# Tuning a nanobody against an actinomycete thioesterase

The starting design is a nanobody that lies across several strands of a thioesterase from Actinomycetes and against a neighbouring loop. The structures are models, so every effect on binding described here is a prediction, not a measurement.

Target sequence: MTHRDAFNAALAHLVPQAHRMGVRAVELEPGRIACRVPLDGNGNHIGTMYAGVLFTVAEVLGGGICLPSFDLTRYYPVVRSVRIDFTKPARTDVVAEAALDGIEAIRTEVQAHGRADFTLNATLRDTTGIVVASTEGAYQLRAR

Starting nanobody: EVQLVESGGGLVQAGGSLRLSCVASGITVGRSFLAWYRQPPGNERDWVATIFLDLIFYADSVKGRFTVSRDNAKNTLYLQMNSLEPEDTATYYCWDAFNDIWGQGTLVTVSS

Folding the sequences together gives this model.
Amino acid sequence: MTHRDAFNAALAHLVPQAHRMGVRAVELEPGRIACRVPLDGNGNHIGTMYAGVLFTVAEVLGGGICLPSFDLTRYYPVVRSVRIDFTKPARTDVVAEAALDGIEAIRTEVQAHGRADFTLNATLRDTTGIVVASTEGAYQLRAR
Amino acid sequence: EVQLVESGGGLVQAGGSLRLSCVASGITVGRSFLAWYRQPPGNERDWVATIFLDLIFYADSVKGRFTVSRDNAKNTLYLQMNSLEPEDTATYYCWDAFNDIWGQGTLVTVSS
């Protein structure tokens, strides 16, 4: 079972509201994550995606990217803050993606000090490839 | 340096088929957010299709007639265009959304 398949299988239990929105990972590898969310069922009365759905598909990236990147039997992630900027209307399904550099440095820091801060920035694109939103996320990995 | 080079355009009769290619360098097409756009004469550039990982999206006007695909070994993006209509006449571009890089375009002319 791939990390992507494991995340998608568990999403209904881990984040039930994201699951109901139709959030699904399309890539999940060490240091890399992409998720999609459909417009259908998530729009407002004018046909754009509800801002809370955009936040949700971006926010789940932080927990999700930790699954293949760190040993979650020993560590757990905590979200500290997430800033989202809405730059264009989302009138289609949306893909959110993020990359995390420096995994070994984060792992070394949490081993040495019981916690490590990291930043995860996401880009949200509509199906035509246009950026509709972006996030800056601050996270901390902690020893159990 | 990222470069995208389209080819395969030409003159085709209505109802015909054509396959466009976009050869990439400086990126890996299998991991890139890639799209086909087209610019009809005297008009703005319109979105045609997108491929990212195993996600594929089409504009309504081409759905069922056009198919996007890629060949990772050749690092090439394809657009198979079937049942062509005069309204499909345009310059076709491939675009790498991650790097915001466009190809030079290839002209498709569909005659009645």

Numbering runs sequentially along each chain, without an antibody scheme. The binder's F33, F52, L53 and L55 cover a strand surface that includes the target's V26, A34 and V95. Binder residues Y37, W47, T50, F57 and W95 meet the target's T127–G129 loop, while A97 and F98 in CDR3 sit against its R125. Each mutant is built on the working design, meaning the best one so far.

## Around the three CDRs

Computed for F33L: much weaker binding to the target. In CDR1, F33 rests against the target's V95, R125 and G129, spanning strands and loop. The leucine mutant has no reliable docked position. Leucine is still hydrophobic, so the spot probably needs the breadth of a flat ring.

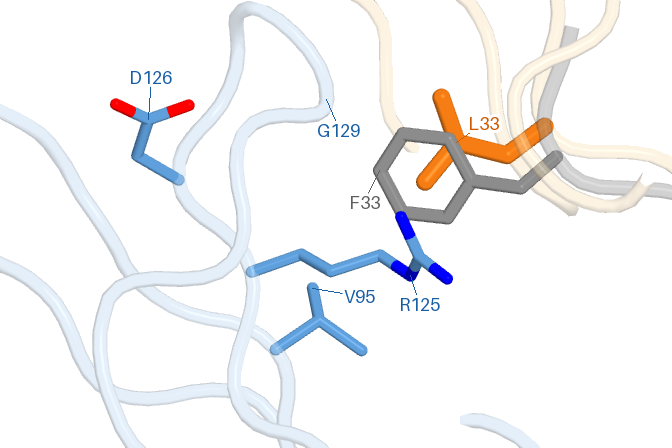
F33L beside target V95, R125 and G129, with the old side chain gray, the new one orange and target residues blue. Here and below, any dashes link polar atoms that lie close in one sampled model; the text goes by what most predictions agree on, which may be fewer bonds.

With T50H and F57A together, the predicted interaction is badly undermined. Both CDR2 residues meet the target's T127: T50 hydrogen-bonds to its backbone and F57 lies against it. The mutant's placement is uncertain. Histidine may crowd the loop and alanine may leave a gap, but this pair cannot separate those effects.

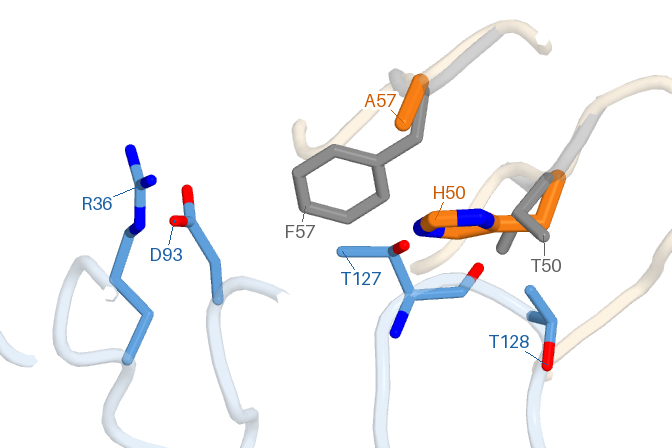
T50H and F57A laid onto the earlier pose, near target R36, D93, T127 and T128.

Here is the prediction for R31N: binding is down. The binder's R31 in CDR1 sits close to the target's R32, so removing a positive charge might seem helpful. Yet the neutral mutant does not dock convincingly, and the contacts don't explain why.

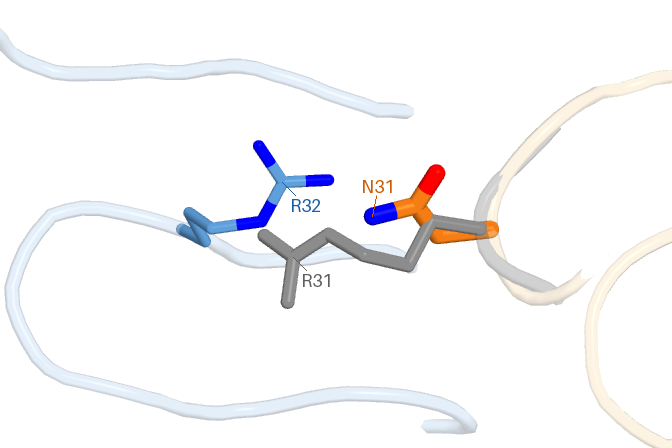
R31N next to target R32.

Relative to the working design, A97Y greatly weakens the modelled association. The binder's A97 makes a backbone hydrogen bond to the target's R125, and no dependable pose emerges with tyrosine. Backbone bonds need a close approach, which a bulky ring could obstruct.

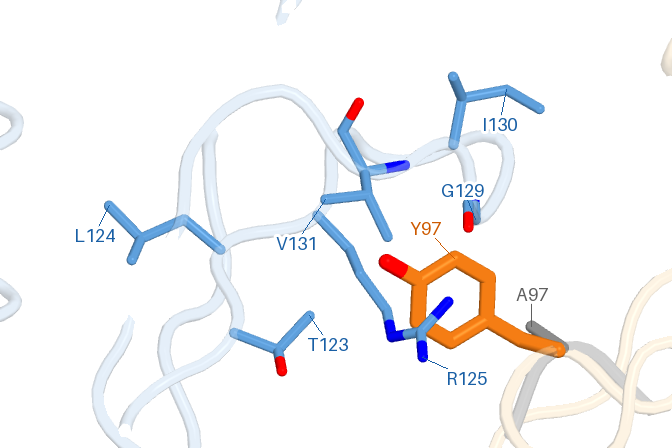
A97Y laid onto the earlier pose, near target R125, G129 and I130.

Computed for L55Y with F98G: far weaker binding. L55 in CDR2 nestles against the target's V26 and R36, while F98 in CDR3 covers its E97 and R125. The model cannot place this mutant with confidence. A larger residue at one site and a missing side chain at the other could each be responsible.

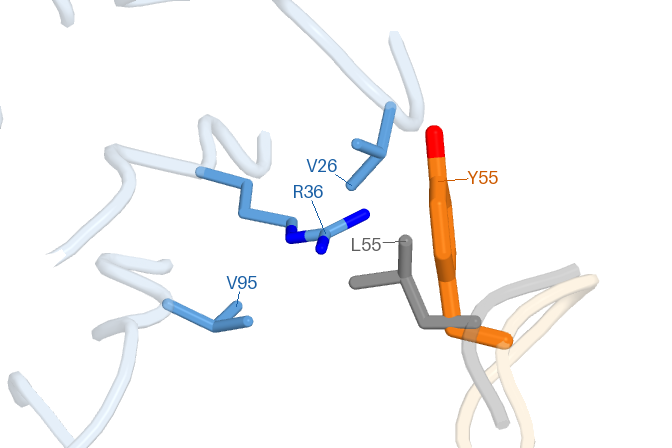
L55Y among target V26, R36 and V95.

With R31E, the interaction is predicted to suffer. Glutamate could in principle pair with the target's R32, but no trustworthy pose shows it doing so. Since neutral and acidic replacements both lose, arginine may offer something beyond charge, perhaps its long side chain. R31 stays.

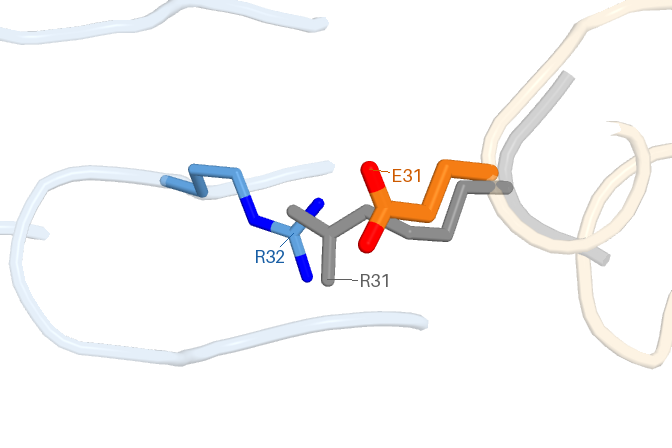
R31E next to target R32.

The call for A35Y is that predicted binding is sharply down. The binder's A35 in CDR1 only grazes the target's T128, and the tyrosine mutant has no well-defined placement. Light contact need not mean spare room: a small residue here may be what lets the target loop come in.

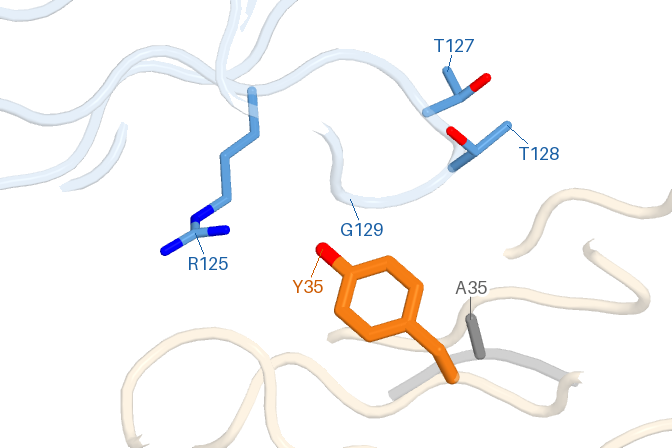
A35Y by target R125, T127, T128 and G129.

## Along CDR2

Relative to the working design, D54V leaves the modelled association about the same. The binder's D54 forms a salt bridge with the target's R4, whereas valine merely brushes R4 and V26. The bridge apparently adds little, as often happens when water competes for both charges.

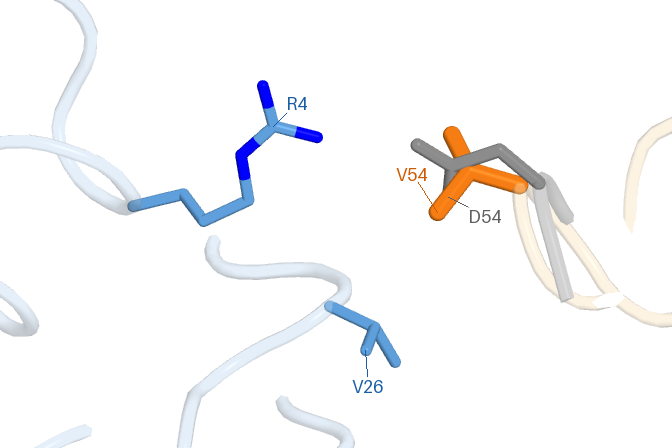
D54V near target R4 and V26.

Computed for D54R: essentially unaltered binding. The new arginine lies against the target's R4, replacing opposite charges with like ones. Acidic, hydrophobic and basic residues all fare similarly, which suggests a tolerant position. The working design keeps D54.

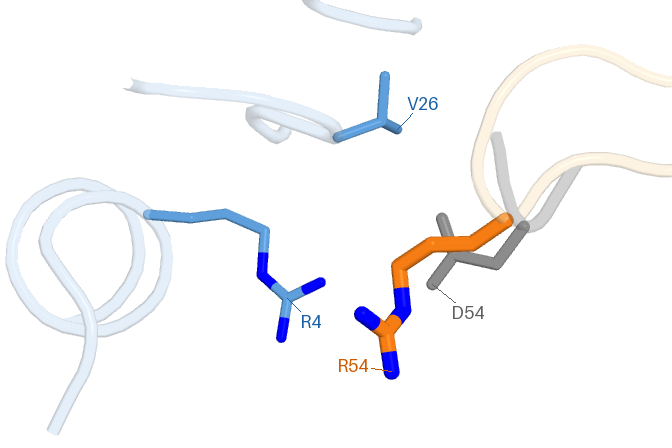
D54R near target R4 and V26.

With L55V, the predicted interaction is severely undermined, and the pose becomes uncertain. Valine is shorter than leucine and branches nearer the backbone, so it may fail to reach the target's V26 and R36. Together with the earlier tyrosine mutant, this hints that shape matters here as well as hydrophobicity.

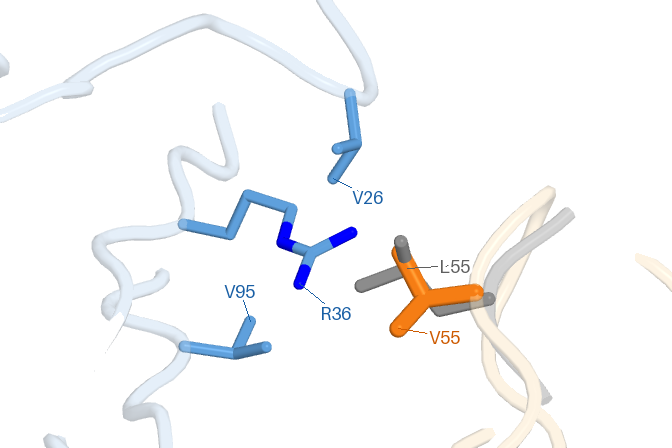
L55V among target V26, R36 and V95.

Here is the prediction for T50V: binding is down. Valine has nearly the shape of threonine but lacks the hydroxyl that can bond to the target's T127 backbone. The mutant finds no convincing pose. The likeliest reading is that this spot wants a small polar group, which would also fit the histidine mutant.

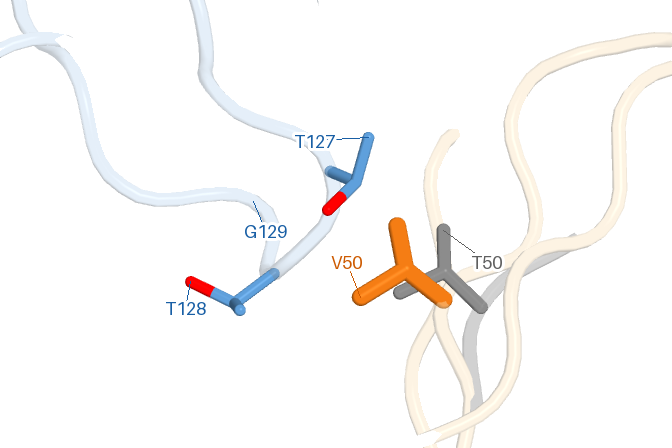
T50V laid onto the earlier pose, beside target T127, T128 and G129.

Relative to the working design, F57L greatly weakens the predicted association. F57 lays its ring on the target's T127, and with leucine the docking is unreliable. As at binder position 33, an aliphatic side chain seems a poor substitute for an aromatic face.

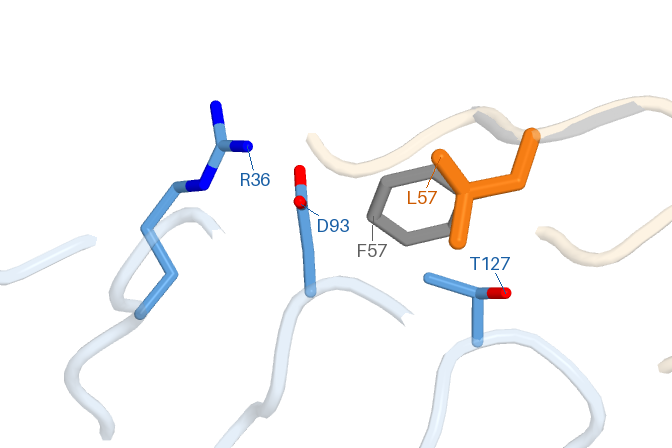
F57L laid onto the earlier pose, near target R36, D93 and T127.

Computed for L55G with F57L: much weaker binding. Glycine removes the side chain that meets the target's V26 and R36, and leucine again replaces the ring over T127. No secure pose results. F57L is very costly alone, so this says little about glycine itself. The starting sequence remains the working design.

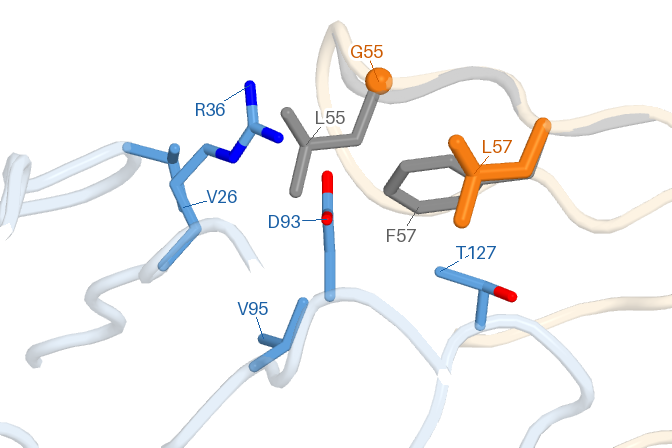
L55G and F57L laid onto the earlier pose, near target V26, R36, V95 and T127.

## CDR3 and the flanks of CDR2

With F98Q, the predicted interaction is reinforced. Phenylalanine leans on the target's E97 and R125, while glutamine hydrogen-bonds to E97. The binder's A97 also gains contact with the target's G129. An amide is plausibly a better partner for a carboxylate than a nonpolar ring is. Q98 joins the working design.

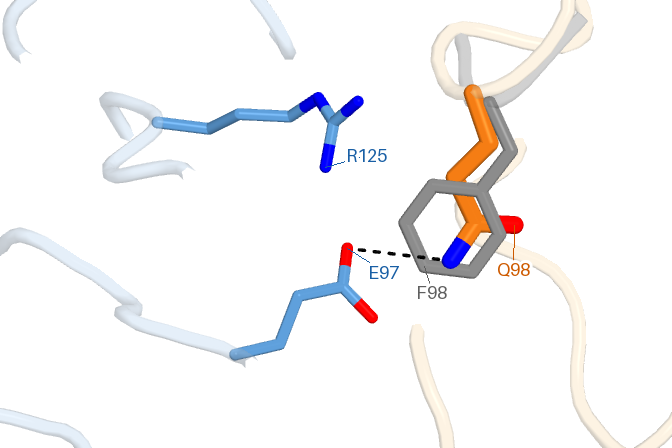
F98Q beside target E97 and R125.

The call for F57Y is that predicted binding is far up. In the working design, F57 touches the target's R36 and T127. Tyrosine keeps only the T127 contact, and the binder's F33 loses touch with target V95, so these contacts don't explain the gain. Tyrosine does preserve the ring that leucine lacks, while adding a hydroxyl. Y57 is carried forward.

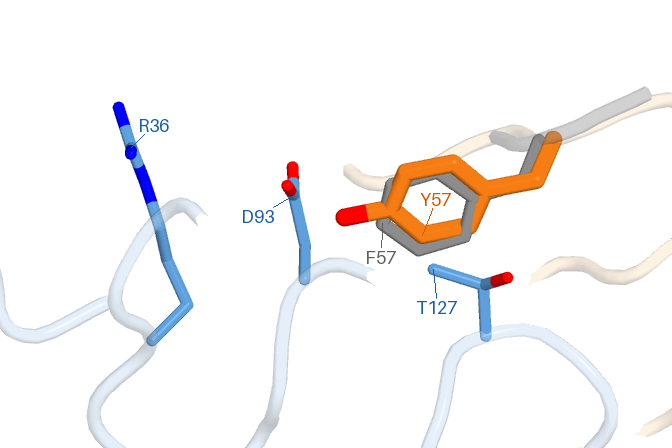
F57Y near target R36, D93 and T127.

Relative to the working design, Q98E weakens the modelled association. Q98 rests against the target's E97 and hydrogen-bonds to it, whereas glutamate puts a negative charge beside that acid. The binder's A97 also loses its contact with target G129. The two side chains are similar in size, so repulsion and the loss of a hydrogen-bond donor are the likely causes. Q98 stays.

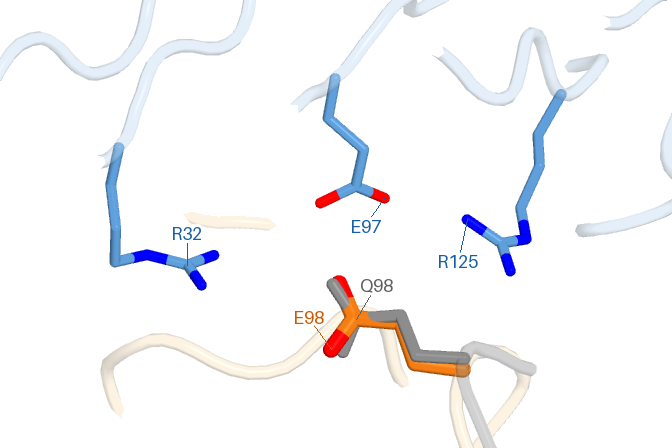
Q98E near target R32, E97 and R125.

Computed for L53M with W95L: tighter binding. In CDR2, methionine meets the target's V26 and E27 just as leucine does. In CDR3, W95 lies on the target's G129 and I130, while L95 makes no lasting contact. Elsewhere, the binder's F33 regains target V95, F52 picks up V26, and D54 switches its salt bridge from R4 to R24. The nanobody may be settling differently on the strands, but neither mutation can be credited alone. Both are kept.

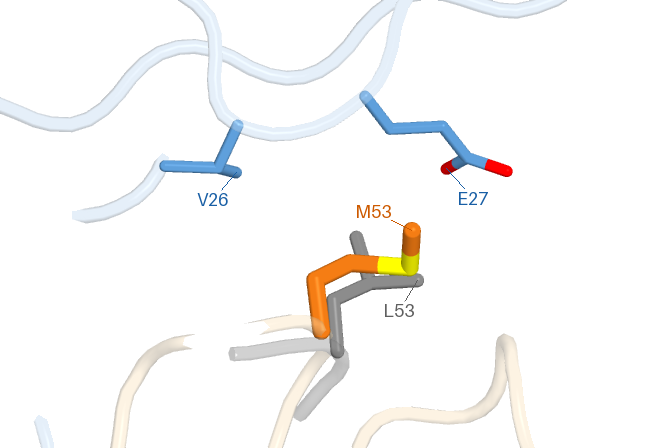
L53M against target V26 and E27.

## The whole interface

The best design overall carries L53M, F57Y, W95L and F98Q. It is predicted to bind far better than the start, and its interface is modelled with confidence. In this final model, Y57 also touches and hydrogen-bonds to the target's D93, a possible reason for tyrosine's advantage.

Final nanobody: EVQLVESGGGLVQAGGSLRLSCVASGITVGRSFLAWYRQPPGNERDWVATIFMDLIYYADSVKGRFTVSRDNAKNTLYLQMNSLEPEDTATYYCLDAQNDIWGQGTLVTVSS

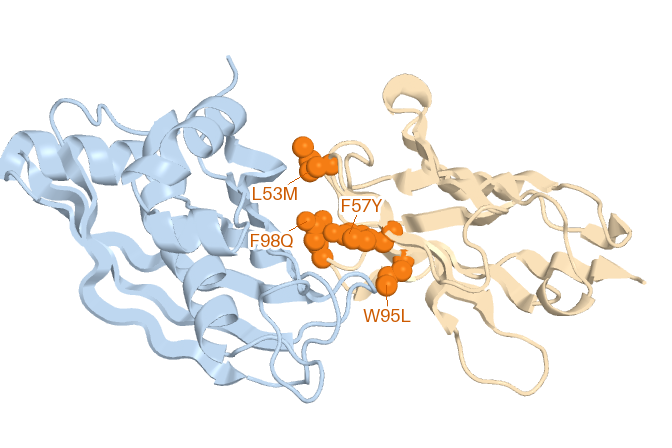
The final complex, with the target pale blue, the binder pale orange and side chains that differ from the start as orange spheres.

The predictions favor a binder that covers the target's V26, A34 and V95 with nonpolar side chains while holding the T127–G129 loop by its backbone. On the binder, that means phenylalanine at 33, leucine at 55, the small hydroxyl of T50 and an aromatic at 57, preferably tyrosine. Y37, W47 and F52 also sit in the interface, though none is varied here. Opposite the target's E97, the neutral hydrogen-bond donor Q98 is preferred. R31 is worth keeping despite the nearby positive charge, position 54 is forgiving, and M53 and L95 are supported only as a pair.

The same predictions argue against bulky rings at binder positions 35 and 97, leucine in place of the aromatics at 33 and 57, valine at 50 or 55, and an acid at 98.